Side-chain replacements in a nanobody directed at a TusA family sulfurtransferase

The target is a TusA family sulfurtransferase from Gammaproteobacteria. Its binding site is largely helical, with an adjoining loop, and the binder is a 118-residue nanobody (VHH).

Target sequence: MNTRVSVVLFCNFKVENMYLDARGLRCPMPLLKLKQALHGLAVNDILTVSTTDAVSQRDFVAFLGQTKHQLLLSEQRGDEFYFEIKKGV

Starting binder sequence: EVKLVESGGGLVQPGGSLRLSCAASGFTFSSYLMGWYRQTPGKQRDLVADILDEEYINYGDSVKGRFTISRDNTKNTVYLQMNSLKPEDTAVYYCAALSVGFDDDLYWGQGTQVTVSS

The two are predicted to dock like this:
């Protein structure tokens, strides 16, 4: 039997802030990388993310809105997009 | 019901080869990032390789050049060809499926043991 298992977190990873560099990646890769990174974080960890694909702004909002993770910041910095996300339960 | 069934694990001598397979059902296979992770006792699961399509294939540093991931969307199966095996590759290997959509679905197989020893 295959089940969705969220217990496989990278639990001994105790960094309070993480950076995900997703610049140069196109849809759907920034979102997939975000999901992978969040699965590896502890609750209340902060993940910062950089992207260059503008679709990432809509994708991140759409995805995070269905989770308990909190989008703390979303802004455009020149040709890049920057996000801060707090890991939820 | 989503199912991921790994096969192909076993005991092999250093320098040997194994091919792992993961048969998937219960979801649209082509819409998932398929991957292999491995875990030794007392440690976290480490990414070994993942694949979306021909343009996105990624390997962990310790297996690059020795392992090859592939997928066959007509058979709903992802493969891991493991060559030049080392004792350090001993672990339980897990198939994983991560949705490319806006849901947070992540599915795991039950794992298959790979043991490399002289």
């Amino acid at each position: 039997m295959n089940t969705r298992v969220s217990v496989v977190l990278f639990c001994n990873f105790k960094v309070e802030n993480m950076y995900l560099d997703a610049r140069g990646l196109r849809c759907p890769m920034p979102l997939l990388k975000l999901k992978q990174a969040l699965h590896g974080l502890a609750v209340n960890d902060i993940l910062t993310v950089s992207t260059t694909d503008a679709v990432s702004q809509r994708d991140f909002v759409a995805f995070l809105g269905q989770t308990k993770h909190q989008l703390l910041l979303s802004e455009q910095r020149g040709d890049e997009f920057y996000f801060e996300i707090k890991k939820g339960v | 019901e989503v199912k991921l069934v790994e096969s192909g694990g076993g005991l092999v001598q250093p320098g040997g080869s194994l091919r792992l397979s993961c048969a998937a059902s219960g979801f649209t296979f082509s819409s998932y990032l398929m991957g292999w992770y491995r875990q030794t006792p007392g440690k976290q699961r480490d990414l070994v390789a993942d694949i979306l399509d021909e343009e996105y294939i990624n390997y962990g540093d310790s297996v690059k050049g020795r392992f090859t991931i592939s997928r066959d969307n007509t058979k709903n199966t992802v493969y891991l060809q493991m060559n030049s095996l080392k004792p350090e590759d001993t672990a339980v290997y897990y198939c994983a499926a991560l949705s490319v959509g806006f849901d947070d679905d992540l599915y795991w197989g039950q794992g298959t043991q790979v043991t490399v020893s002289s």

All structures and outcomes are computed predictions, and none has been tested experimentally. Numbering is sequential along each chain and follows no antibody scheme.

In the starting model, binder CDR1 and CDR2 meet target Pro28, Met29, Leu32 and Gln36. CDR3 covers the target helix from Leu31 to His39 and reaches Asp59, Ala62 and Phe63. Each mutant is built from, and compared with, the working design, meaning the best design so far. Replacements always refer to the binder.

1. The replacement p.Glu55Ile alters a CDR2 residue with no stable target contact. Its predicted effect on binding is null, and it is not kept. Isoleucine also finds no lasting partner, which probably explains why losing the charge matters little.

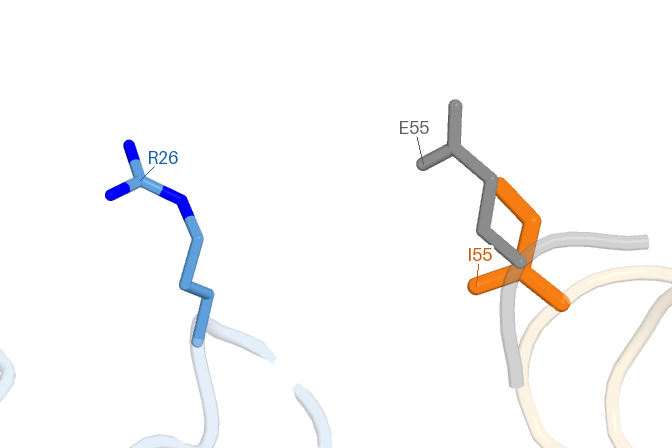
The p.Glu55Ile site, with the old side chain in gray, the new one in orange and target Arg26 in blue. The close-ups each come from a single predicted structure, whose polar contacts are dashed; the text goes by what most predictions agree on, which may be fewer bonds.

2. In CDR3, p.Leu106Trp enlarges a residue that rests against target His39. After this replacement, the binder is expected to bind as before, and leucine stays. Tryptophan touches target Gln36 as well as His39, but binder Asp104 loses its hydrogen bond to His39, so gain and loss may cancel.

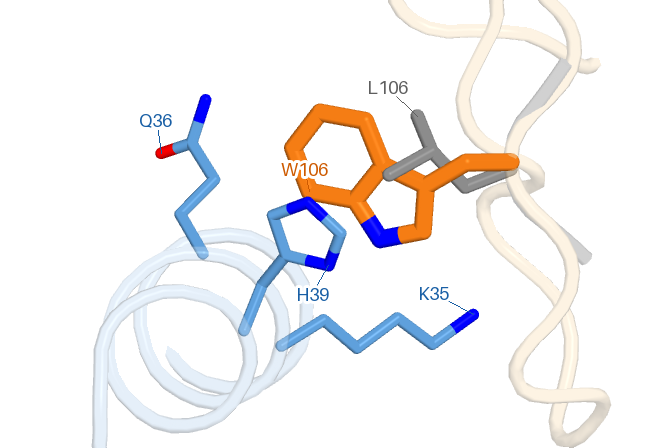
Close-up of p.Leu106Trp with target Lys35, Gln36 and His39.

3. The replacement p.Leu106Phe puts a smaller aromatic in place of the same leucine beside target His39. Predicted affinity shows no real departure from the working design, which stands. Phenylalanine keeps the His39 contact, and the hydrogen bond from binder Asp104 is again lost. Neither ring appears to offer a net advantage.

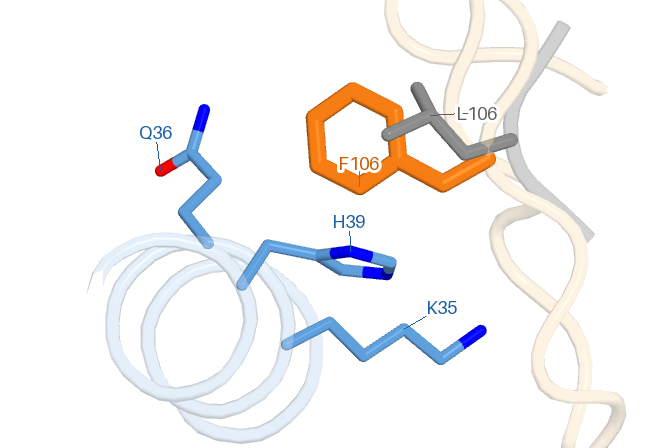
Close-up of p.Leu106Phe with target Lys35, Gln36 and His39.

4. The replacement p.Asp103Asn neutralizes a CDR3 residue whose backbone hydrogen-bonds to target Lys35. With it in place, the binder is predicted to match the working design, so aspartate remains. The bond persists, as is reasonable for an interaction made by the main chain.

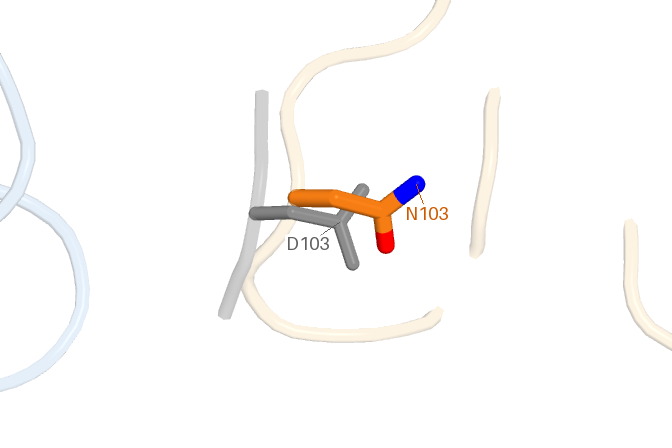
Close-up of p.Asp103Asn, with no target residue near enough to draw.

5. In p.Leu52Met/p.Asp104Met, the original CDR2 leucine touches target Pro28, while the CDR3 aspartate hydrogen-bonds to His39 and lies against Phe63. The mutant is modelled as a looser binder and is set aside. Met52 contacts target Met29 instead of Pro28. Met104 lies against target Lys35, His39 and Phe63, with a backbone hydrogen bond to His39. Binder Tyr56 gains target Leu25, while binder Phe102 loses Asp59. The new packing may not repay the contacts it displaces, but neither replacement can be blamed alone.

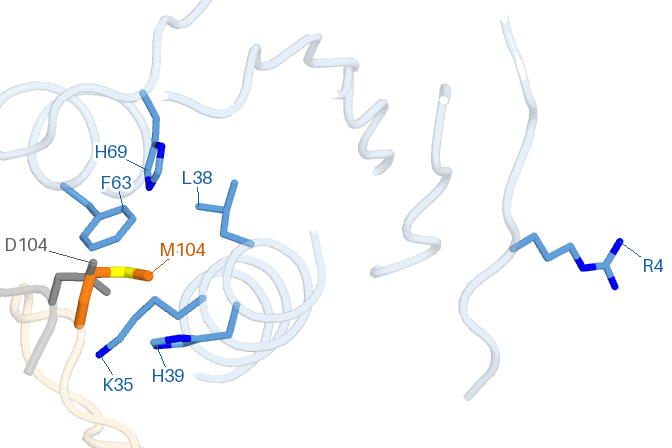
Close-up of p.Asp104Met with target residues including Lys35, Leu38, His39 and Phe63.

6. The replacement p.Phe102Tyr adds a hydroxyl to a CDR3 ring seated among target Leu31, Asp59, Ala62 and Phe63. The computed binding outlook is positive, and the mutant becomes the working design. Tyrosine preserves that packing and adds hydrogen bonds to target Arg58 and Asp59. It probably suits a hydrophobic patch with a charged rim, the ring covering the former and the hydroxyl engaging the latter.

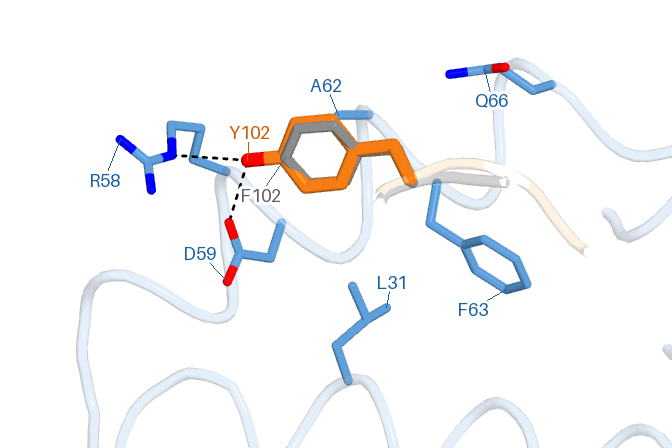
Close-up of p.Phe102Tyr with target Leu31, Arg58, Asp59, Ala62, Phe63 and Gln66.

7. In CDR2, p.Tyr59Ser shortens a side chain that has no persistent target contact. The predicted effect on binding is null, and tyrosine is retained. Serine likewise stays clear of the target, suggesting that the ring is dispensable here.

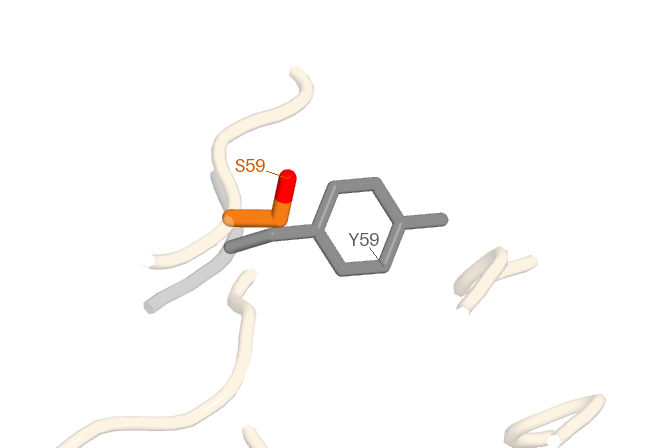
Close-up of p.Tyr59Ser, with no target residue near enough to draw.

8. The pair p.Leu52Arg/p.Tyr56Phe changes CDR2 residues that touch target Pro28 and Met29, respectively. Afterward, the binder is expected to bind far more loosely, and neither is kept. Arg52 only grazes target Leu32, Phe56 still meets Met29, and binder Tyr37 gains a hydrogen bond to target Gln36. A charge beside this nonpolar surface may be costly, although its effect is not separated from that of the lost hydroxyl.

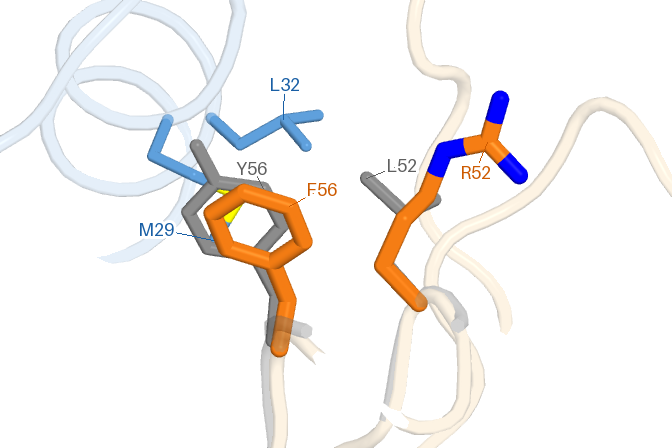
Close-up of p.Leu52Arg/p.Tyr56Phe with target Met29 and Leu32, the old binder superimposed on the new pose.

9. The replacement p.Tyr102Asp removes the tyrosine that sits among target Leu31, Ala62 and Phe63 and bonds to Arg58 and Asp59. Predicted affinity declines steeply from the working design, which stands. Aspartate makes only glancing contact with target Leu31, Lys35, Ala62, Phe63 and Gln66. It is probably too short and polar to cover the patch, and target Asp59 may repel it.

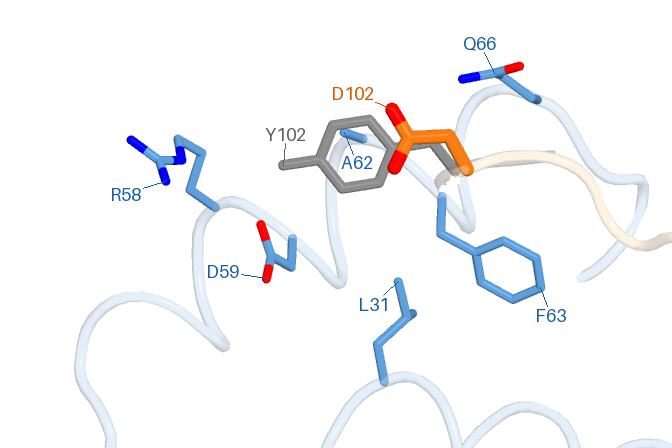
Close-up of p.Tyr102Asp with target Leu31, Arg58, Asp59, Ala62, Phe63 and Gln66.

10. The replacement p.Tyr59Gly removes altogether a side chain with no steady hold on the target. With it in place, the binder is predicted to match the working design, and it is not adopted. Glycine makes no stable contact either, and a new contact between binder Leu52 and target Met29 brings no evident benefit.

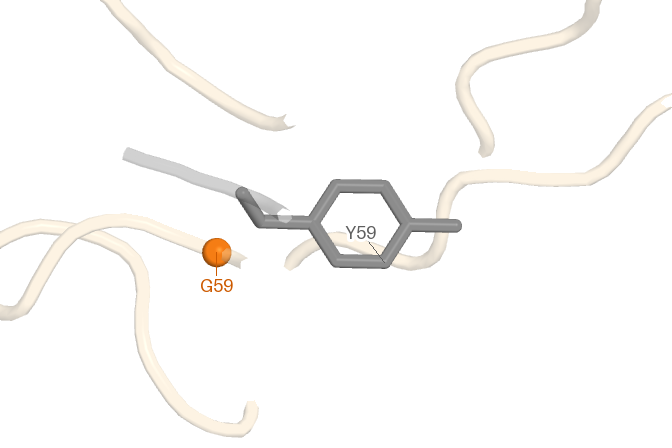
Close-up of p.Tyr59Gly, with no target residue near enough to draw.

11. The replacement p.Gly101Val adds a branched side chain where the CDR3 backbone hydrogen-bonds to target Lys35. The mutant is modelled as a much looser binder and is discarded. The bond survives, so the contacts do not explain the loss. The loop may need a conformation that glycine adopts more easily than valine.

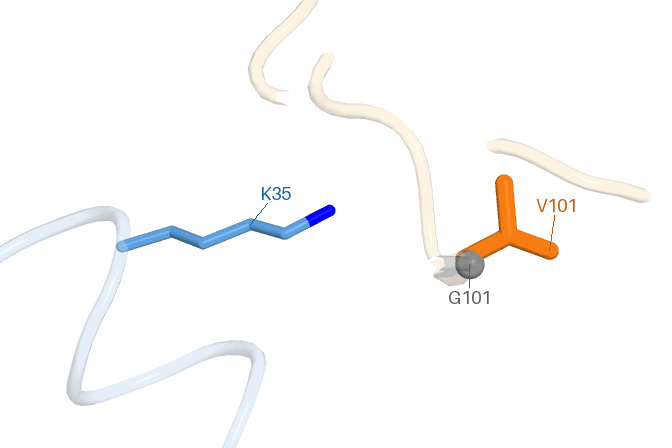
Close-up of p.Gly101Val with target Lys35.

12. In p.Asp50Glu/p.Val100Ala, the original CDR2 aspartate hydrogen-bonds to target Gln36, and the CDR3 valine touches Leu32. The computed binding outlook is positive, and both replacements enter the working design. Glu50 keeps the Gln36 bond and adds a salt bridge to target Lys33, while Ala100 touches Pro28 as well as Leu32. Binder Leu52 gains target Met29 and Leu32, and binder Tyr56 bonds to Lys33. A longer acid and a smaller hydrophobic residue may let the surfaces settle closer, but their contributions are not separated.

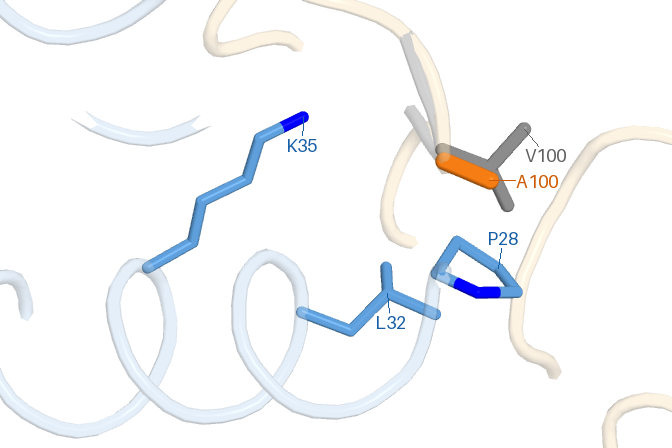
Close-up of p.Val100Ala with target Pro28, Leu32 and Lys35.

13. The replacement p.Tyr102Lys substitutes a flexible cation for the tyrosine, which in the current model contacts target Leu31, Ala62 and Phe63 and both touches and hydrogen-bonds to Asp59. The predicted effect is strongly unfavorable, and tyrosine stays. Lysine forms a salt bridge with Asp59 and touches Ala62, but loses Leu31 and Phe63. Charge pairing apparently cannot make up for the ring's packing.

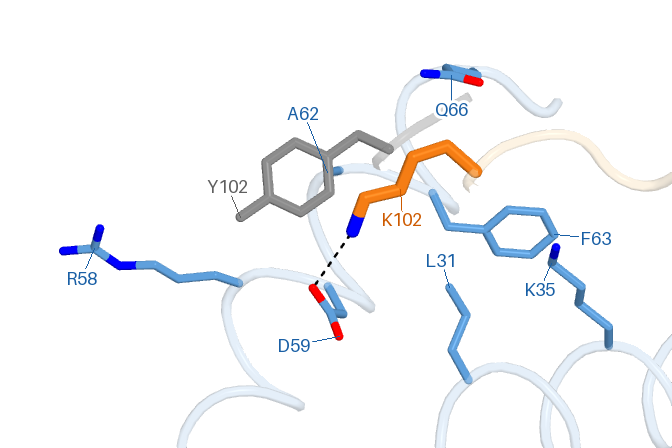
Close-up of p.Tyr102Lys with target residues including Leu31, Asp59, Ala62 and Phe63.

14. In CDR2, p.Tyr56Arg replaces a residue that lies against target Met29 and hydrogen-bonds to Lys33. After this replacement, the binder is expected to bind more tightly, and it becomes the working design. Arginine keeps the Met29 contact and trades the Lys33 bond for one to the backbone of target Cys27. Its long side chain probably supplies nonpolar packing while carrying a hydrogen-bond donor to the target loop.

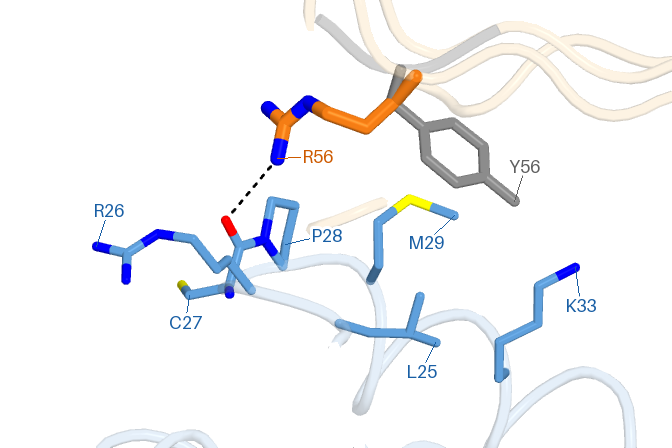
Close-up of p.Tyr56Arg with target Leu25, Arg26, Cys27, Pro28, Met29 and Lys33.

15. The pair p.Glu50Asp/p.Tyr102Trp shortens the acid that engages target Lys33 and Gln36, and enlarges the aromatic residue bonded to Arg58 and Asp59. Predicted affinity falls far below that of the working design, which stands. Asp50 keeps both interactions, while Trp102 retains the packing without the hydrogen bonds. Binder Arg56 loses target Cys27 and binder Ala100 loses Pro28, although binder Tyr37 and the Asp104 backbone gain bonds to target Gln36 and His39, respectively. The bulkier ring, the shorter acid or both may shift the binder's seating.

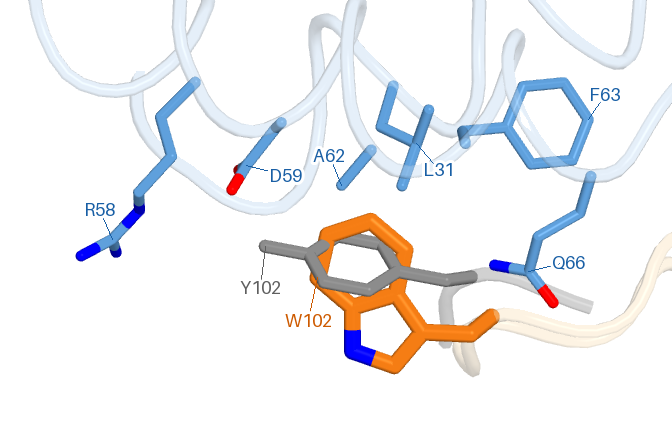
Close-up of p.Tyr102Trp with target Leu31, Arg58, Asp59, Ala62, Phe63 and Gln66.

16. The pair p.Gly101Ala/p.Tyr102Phe adds a methyl where the backbone bonds to target Lys35 and removes the hydroxyl from the tyrosine bonded to Arg58 and Asp59. With both in place, the binder is predicted to underperform the working design, and neither is kept. The backbone bond and ring packing persist, but the Arg58 and Asp59 bonds disappear. Their loss probably contributes, given mutant 6, while any cost of alanine remains unresolved.

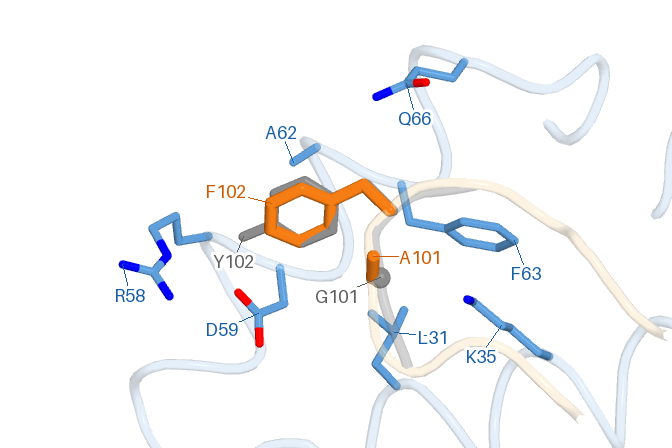
Close-up of p.Gly101Ala/p.Tyr102Phe with target residues including Lys35, Arg58, Asp59 and Phe63.

The best design overall is mutant 14, which carries p.Asp50Glu/p.Tyr56Arg/p.Val100Ala/p.Phe102Tyr relative to the start. It is predicted to bind far better than the starting design, and its interface is modelled with confidence.

Final binder sequence: EVKLVESGGGLVQPGGSLRLSCAASGFTFSSYLMGWYRQTPGKQRDLVAEILDEERINYGDSVKGRFTISRDNTKNTVYLQMNSLKPEDTAVYYCAALSAGYDDDLYWGQGTQVTVSS

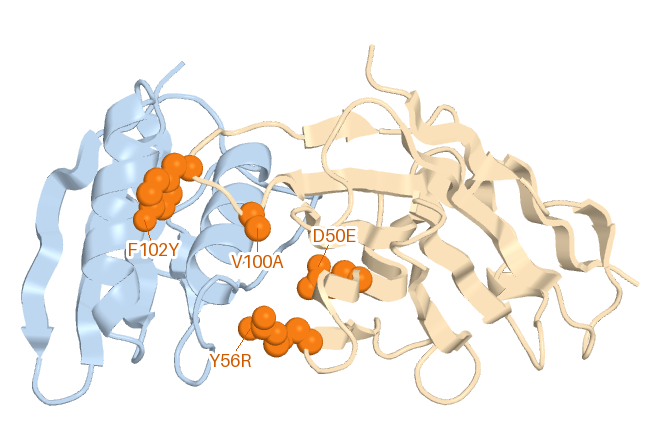
The final complex, with the target in pale blue, the binder in pale orange and side chains that differ from the start as orange spheres.

The predictions favor tyrosine at binder position 102, where it covers target Leu31, Ala62 and Phe63 and bonds to Arg58 and Asp59. They also favor Arg56 reaching the backbone of target Cys27 and, as a pair, Glu50 facing target Lys33 and Gln36 with a small Ala100 against Pro28 and Leu32. Binder Leu33, Leu52 and Leu98 supply nonpolar packing around target Leu32. The backbones of binder Ser99, Gly101 and Asp103 hold target Lys35, while binder Asp104 and Leu106 meet His39.

The models disfavor aspartate or lysine at binder position 102 and valine in place of Gly101. Mutants that replace Leu52 or Asp104, or introduce Trp102 or Ala101, also fare worse, though these are tested only alongside other changes. The replacements tried at binder positions 55, 59, 103 and 106 are tolerated but bring no predicted gain.